Student: The target is an FHA domain-containing protein from Chloroflexota.

Target sequence: MIRCAHCGAENLPNTLFCEECAKPLMKSQAIPVRLVSVGEGWEIKVVLEDEIIIGRQDPEREIRPHVDLNDYGGLEKGISRRHLRLFRKGQEVFAEDLGSVNGSFLNNRRLLSFVPEPVHSGDELRLGGEVLQIFFEEG

Starting binder: GRRRRRRRRRRLARQIAREINATNRDHDRLAPILVRLHRAAEEAGDEEGMRIVERARGAILRALDDLIDELKDVLAQL

Here is the predicted structure of the unmutated complex.
Amino acid sequence: MIRCAHCGAENLPNTLFCEECAKPLMKSQAIPVRLVSVGEGWEIKVVLEDEIIIGRQDPEREIRPHVDLNDYGGLEKGISRRHLRLFRKGQEVFAEDLGSVNGSFLNNRRLLSFVPEPVHSGDELRLGGEVLQIFFEEG
Amino acid sequence: GRRRRRRRRRRLARQIAREINATNRDHDRLAPILVRLHRAAEEAGDEEGMRIVERARGAILRALDDLIDELKDVLAQL
Repeated sequence: MIRCAHCGAENLPNTLFCEECAKPLMKSQAIPVRLVSVGEGWEIKVVLEDEIIIGRQDPEREIRPHVDLNDYGGLEKGISRRHLRLFRKGQEVFAEDLGSVNGSFLNNRRLLSFVPEPVHSGDELRLGGEVLQIFFEEG
Repeated sequence: GRRRRRRRRRRLARQIAREINATNRDHDRLAPILVRLHRAAEEAGDEEGMRIVERARGAILRALDDLIDELKDVLAQL
């Protein structure tokens, strides 16, 4: 059961909005995310509030992903401008391929475009030719 | 008057919240089923079956997410 911070009502764990007061049950706490290149060892730290778009910047279309892999060879590795997003759904984090050209993979399984799947700390995300290991650093 | 209108809005908000939650639970229930169907086609080497399932999976789950987003917008206006 999840207790609503606004009215105190108990709700089922997979409930997004309190069924008594209609306020969000999702904590506003940001989730620290660490993305580590498996092959190259660099890492990017970002904070997941609602969603994170991973991709390549495109200044001409004013596309600015939250994680811009241009500096890490993103174009060469076949990463799309809007490749994959990470977002929260209840207490879980999900990955969703955004129609990428070369696909997104979770633990070597291809993600269907526009279909979210749960992601856990230690999972591997492959975006085209780039393999990232994802870590959540909350308690 | 104003008190009655607030009570009606609160009841509507609760109904919308329940619909969001139910739609989200349907999405969570269906997603793994559709993943299993895609995997079965993949293991059978059925490329056309994979395309059919992928298109249907995307359309169905995307529609549910879009509905959730629209209901969230309505709820935010109440």

Tutor: All the structures and binding outcomes here are computational estimates, and none has been measured.

Student: The first trial makes the replacements H27K, R57K and R62E in the binder. What happens?

Tutor: The predicted effect is neutral, so the starting design remains the incumbent. On the binder's second helix, K57 trades arginine's contact with target V115 for a salt bridge to E96, plus packing and a backbone hydrogen bond at F114. On the first helix, H27 only grazed target K89, while K27 sits near the similarly charged R85. Gains and costs may cancel. Position 62 stays largely free of the target.

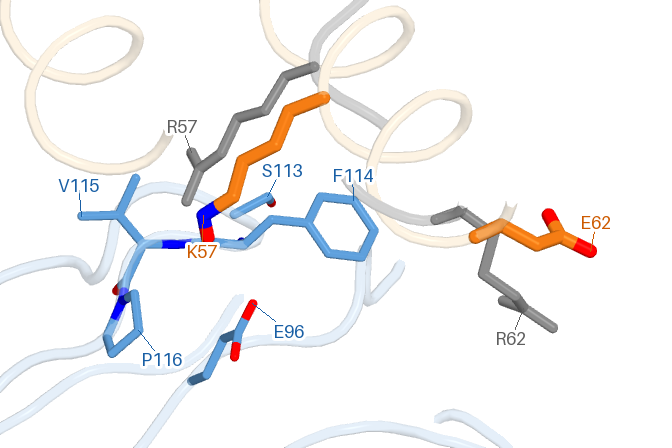
R57K and R62E near target E96, F114 and V115, with the old binder overlaid on the new pose, old side chains gray, new ones orange and target residues blue. The close-ups each come from a single predicted structure, whose polar contacts are dashed; the text follows the consensus of the predictions, so the two can differ.

Student: What about R18L, I20R and K72R?

Tutor: A weaker binder is expected. R18 lay against target E19, while I20 and K72 touched F17. Removing a positive charge beside glutamate, or adding one beside an aromatic ring, could hurt, but the variant's placement is too uncertain to tell.

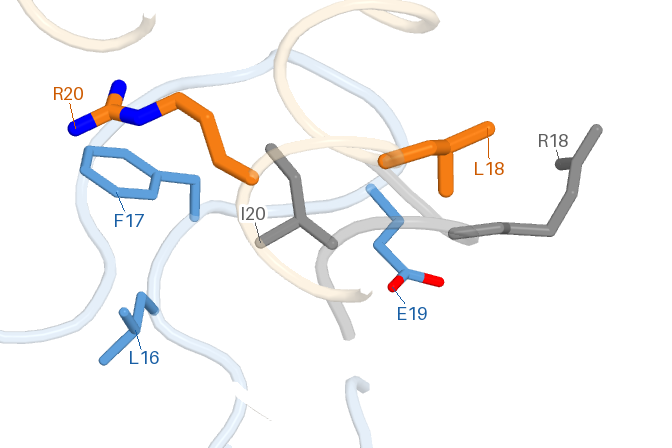
R18L and I20R with target L16, F17 and E19.

Student: And N21K with L61I?

Tutor: The predicted effect is negative. N21, on the first helix, touched target T15 and hydrogen-bonded to E19 and the backbone of L16 and F17. Long, charged lysine may fit that loop poorly, though no dependable pose emerges. L61 had no lasting contact.

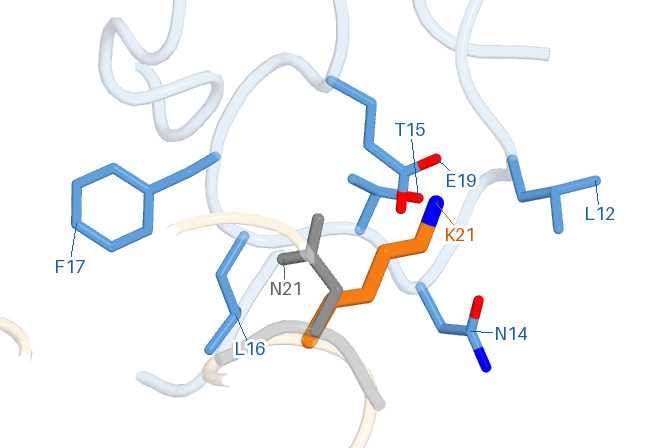
N21K overlaid on the earlier pose, beside target T15, L16, F17 and E19.

Student: How do N21Q, D28E and L61H fare?

Tutor: This variant is also expected to bind more weakly. Glutamine and glutamate keep the original chemistry but add a carbon, which might misalign N21's hydrogen bonds and D28's salt bridge to target K89. The new contacts are unresolved.

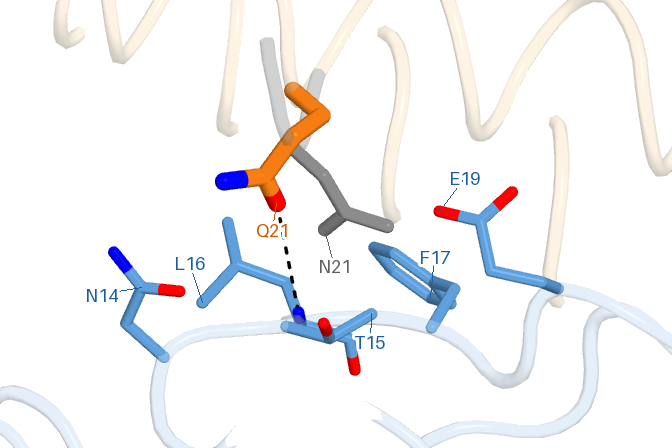
N21Q with target L16, F17 and E19.

Student: Suppose we take N21V and R25M.

Tutor: The effect is predicted to be negative. R25 hydrogen-bonded to target N14 and formed a salt bridge with E19. Neither new side chain can supply the old polar links, and losing both sets together may be too much. Without a reliable pose, neither can be blamed alone.

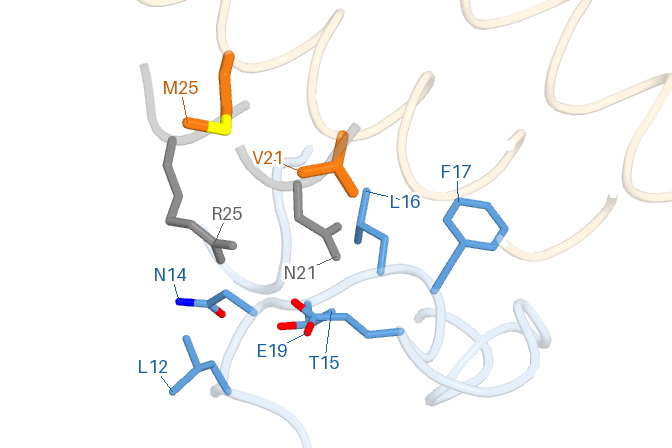
N21V and R25M with target N14, F17 and E19.

Student: What do R25F and K72F do?

Tutor: They give a weaker predicted binder. F72 could in principle meet target F17, as the lysine did, but the model cannot settle on an arrangement. F25 cannot form the salt bridge to E19, one plausible cost.

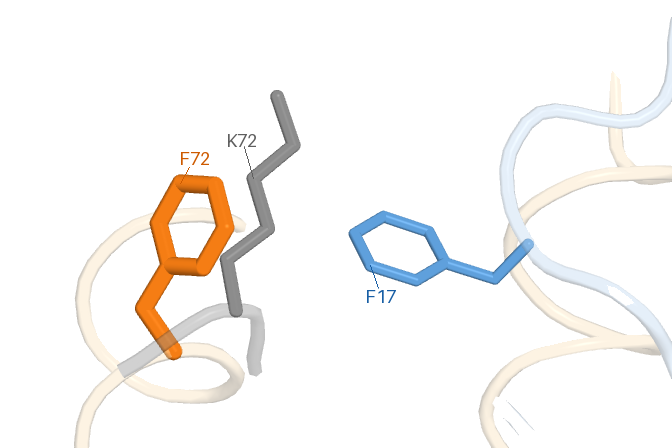
K72F overlaid on the earlier pose, beside target F17.

Student: And D28Q with H38Y?

Tutor: Predicted binding is about unchanged, and the incumbent stays. Q28 lacks the charge that paired with target K89, and Y38 enlarges a ring that rested on L112. The pose is doubtful, so this is thin evidence that either is tolerated.

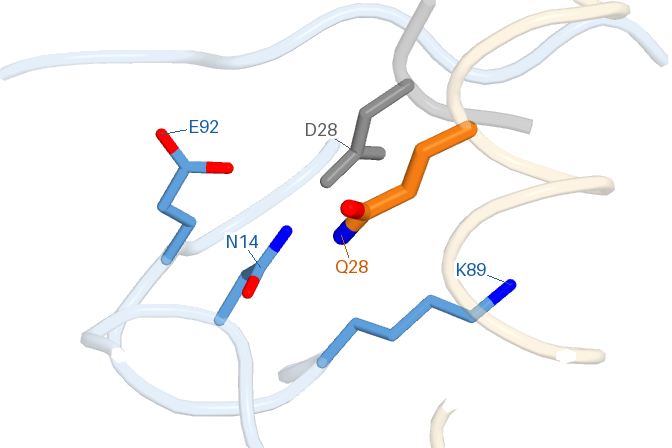
D28Q with target N14, K89 and E92.

Student: What comes of N24Q, V35A and R57K?

Tutor: Expect a weaker binder. N24 touched target L16 and hydrogen-bonded to K89, R57 touched V115, and V35 had no persistent partner. The variant cannot be placed reliably. Since R57K also appeared in a neutral trial, the other replacements may matter more.

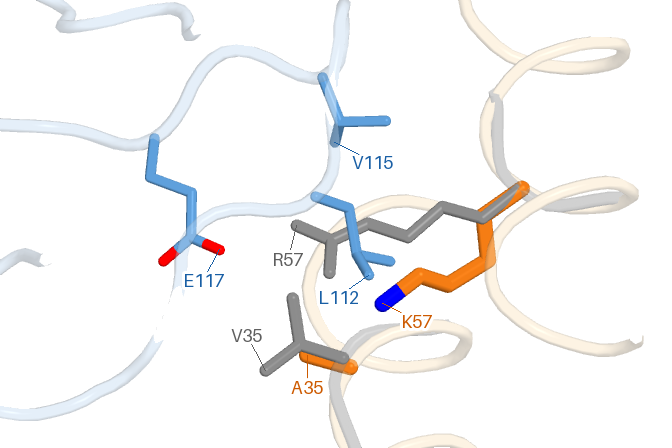
R57K and V35A overlaid on the earlier pose, near target L112 and V115.

Student: How about A17M and N21M?

Tutor: Their predicted effect is negative. Little A17 sat against target A22, where methionine may be too bulky, and M21 gives up asparagine's hydrogen bonds. Both explanations are tentative because the binding geometry is unclear.

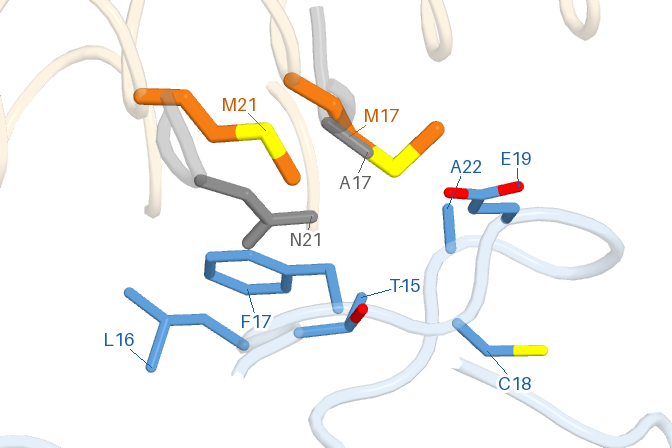
N21M and A17M with target F17, E19 and A22.

Student: Next are N24F and H38K.

Tutor: That pair is expected to weaken binding. Phenylalanine cannot keep N24's hydrogen bond to target K89, and lysine puts a charge where H38 met hydrophobic L112. No trustworthy structure shows which matters.

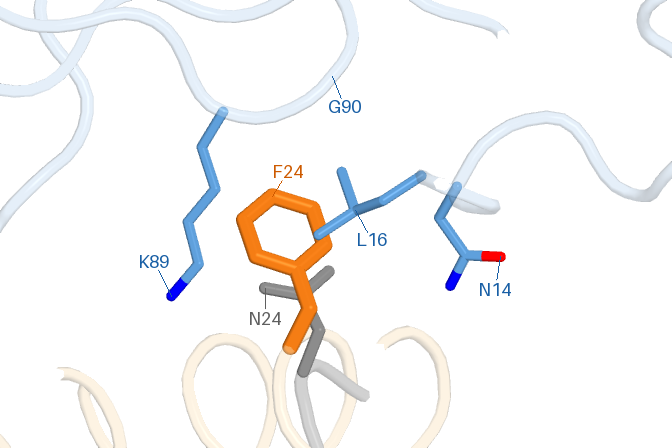
N24F overlaid on the earlier pose, near target L16 and K89.

Student: What about N21E with K72R?

Tutor: The prediction is negative. Glutamate brings a negative charge to where N21 bonded with target E19, so repulsion is plausible. R72 alters a contact with F17 and appeared in another weaker variant. The uncertain pose leaves both suspect.

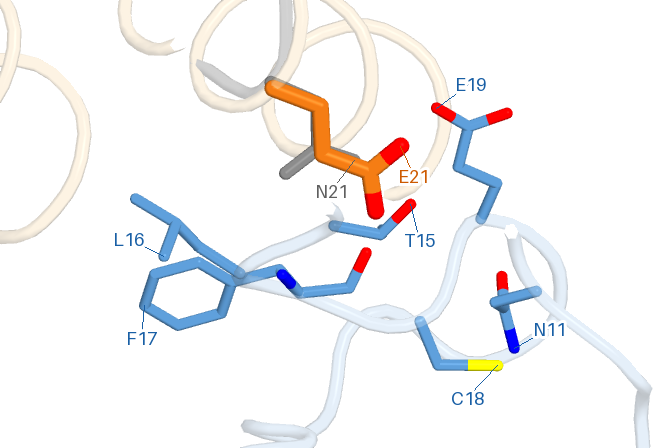
N21E overlaid on the earlier pose, beside target L16, F17 and E19.

Student: And H27K with R57Q?

Tutor: This is expected to be a stronger binder, and it becomes the incumbent. Where histidine brushed target K89, K27 forms a salt bridge with E96 on a strand, despite nearby R85. Q57 shifts from target V115 to L112 and hydrogen-bonds to the S113 backbone. H27K was also in the neutral first trial, without that bridge, so its value may depend on the accompanying replacements.

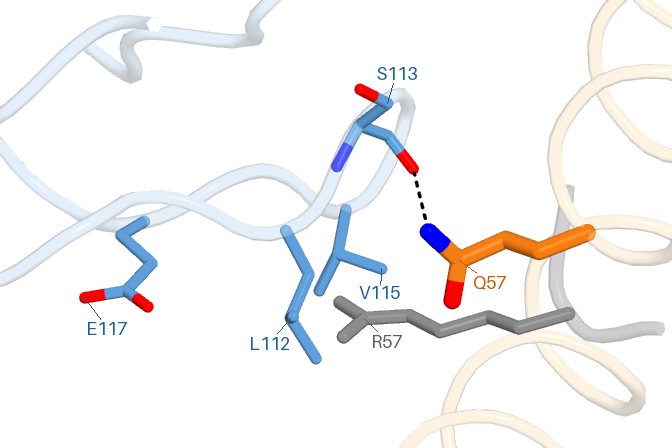
R57Q with target L112, S113 and V115.

Student: On that incumbent, what do A13V and R62N do?

Tutor: The predicted effect is negative. Position 13 still just grazes target A22, and position 62, which touches F114 in the incumbent, still does so. Binder R14 loses contact with E19, but the contacts offer no clear explanation.

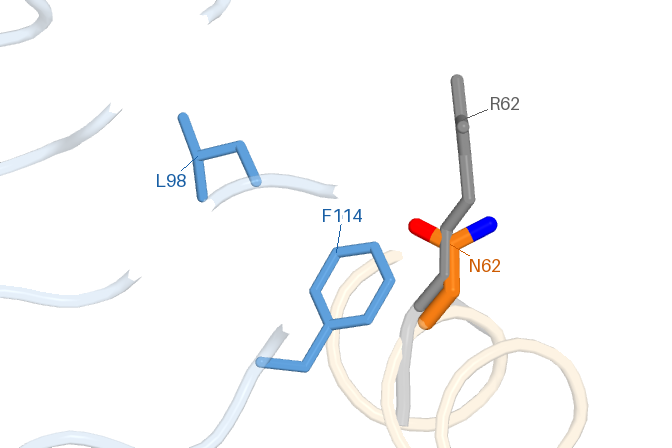
R62N with target L98 and F114.

Student: How about Q57R and D65R?

Tutor: The predicted effect is positive, making this the incumbent. D65, on the second helix, sat near target E96, negative against negative. R65 removes that repulsion and lays its long side chain against L98, F114 and R85, although R85 shares its charge. Restored R57 touches L112 without glutamine's hydrogen bond. Binder K27 gains a bond to the F114 backbone, while H38 leaves L112. R65 seems the likelier contributor, but it is not tested alone.

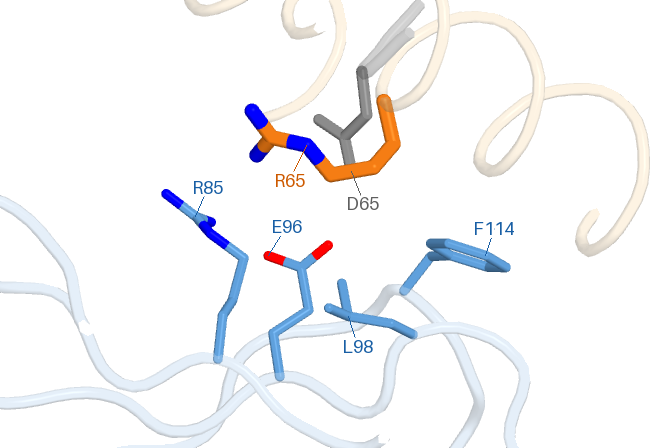
D65R with target R85, E96, L98 and F114.

Student: What follows from N21F and V35I?

Tutor: A weaker binder is predicted. F21 touches target L16 but loses asparagine's hydrogen bonds, while binder A17, R18 and I20 lose contacts with A22, E19 and F17, respectively. The large ring may push the helix off this loop. I35 keeps valine's contact with target L112 but loses V115. A new salt bridge from R65 to E96 apparently cannot compensate.

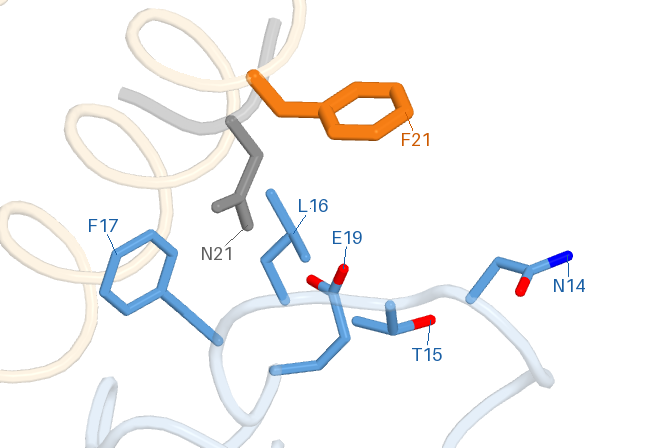
N21F with target L16, F17 and E19.

Student: And A17L, R18K and L61I?

Tutor: The predicted effect is strongly negative. A17 lay against target A22, R18 touched E19 and bonded to its backbone, and L61 rested on F114 in the incumbent. Leucine could crowd position 17, lysine has less reach than arginine, and isoleucine branches differently from leucine. With no credible pose, these remain guesses.

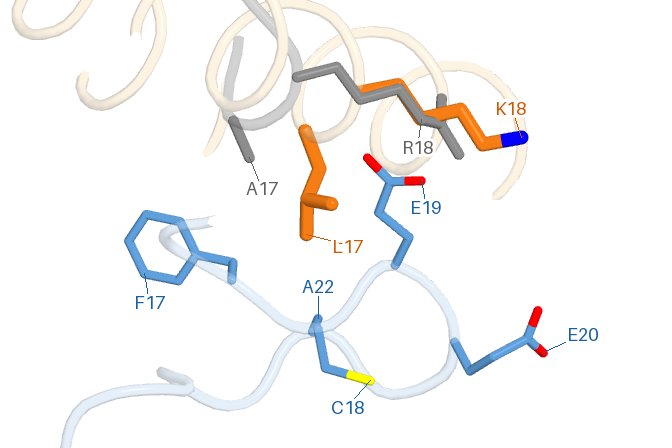
A17L and R18K with target E19, E20 and A22.

Student: What about R25I and D69E?

Tutor: This is expected to be a much weaker binder, with an unresolved pose. Isoleucine cannot reproduce R25's hydrogen bond to target T15 or its salt bridge to E19. D69 paired with target R82 near negative E51, a balance that longer glutamate might upset. Every replacement of R25 has accompanied a predicted loss, though always alongside another change.

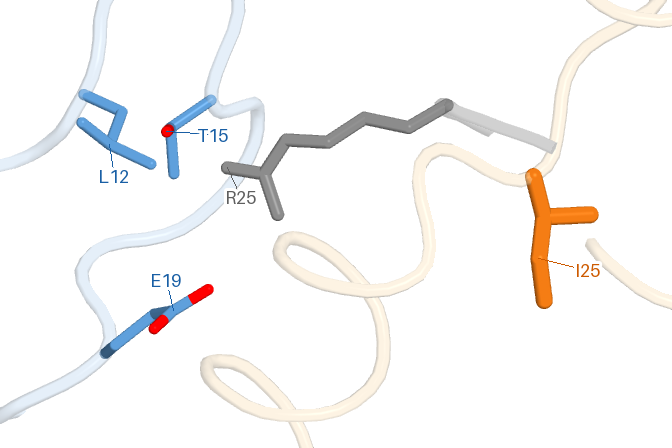
R25I overlaid on the earlier pose, near target T15 and E19.

Student: How do N21V, G58F and R62K fare?

Tutor: Together they give a stronger predicted binder and a new incumbent. G58 hardly reached the target, whereas F58 rests against G99, S113 and F114, plausibly filling unused space. K62 keeps the F114 contact. V21 exchanges asparagine's hydrogen bonds for hydrophobic contact with target F17, which binder A17 now touches in place of A22. Binder R14 bonds to the E19 backbone as R18 lets go, and H38 regains L112. N21V was in a weaker variant earlier, so it may work only in this setting, or be carried by the other replacements.

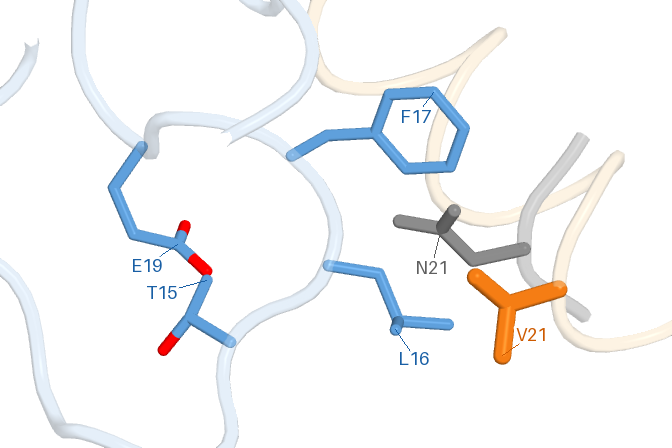
N21V with target L16, F17 and E19.

Student: Which design is best overall?

Tutor: This incumbent, which is expected to be a far stronger binder than the start and has a confidently modelled interface. It carries N21V, H27K, G58F, R62K and D65R, with position 57 back to arginine.

Final sequence: GRRRRRRRRRRLARQIAREIVATNRDKDRLAPILVRLHRAAEEAGDEEGMRIVERARFAILKALRDLIDELKDVLAQL

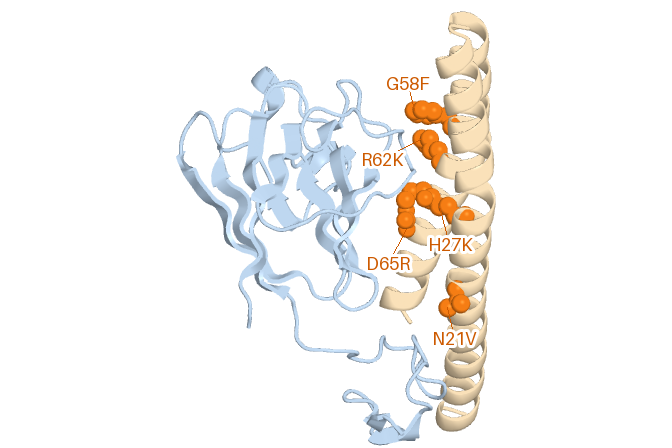
The whole final complex, with the target pale blue, the binder pale orange and side chains that differ from the start as orange spheres.

Student: So what does this target want from a binder?

Tutor: The predictions favor covering two hydrophobic patches. Target F17 takes small or aliphatic side chains at binder positions 17, 20, 21 and 75. Target F114 takes an aromatic ring at 58, leucine at 61, and long lysine or arginine chains at 62 and 65. Nearby, binder V35, H38 and R57 cover target V115 and L112.

Around these patches, the models favor matched charges: binder K27 and R65 with target E96, D28 with K89, D69 with R82, and K72 with D50 and E51. Binder R14 and R57 add hydrogen bonds to the target's backbone.

The predictions argue against bulk at 17, large or charged residues at 21, hydrophobic replacements for R25, and an acid at 65 facing target E96. Because replacements always came in groups, each of these preferences is an inference.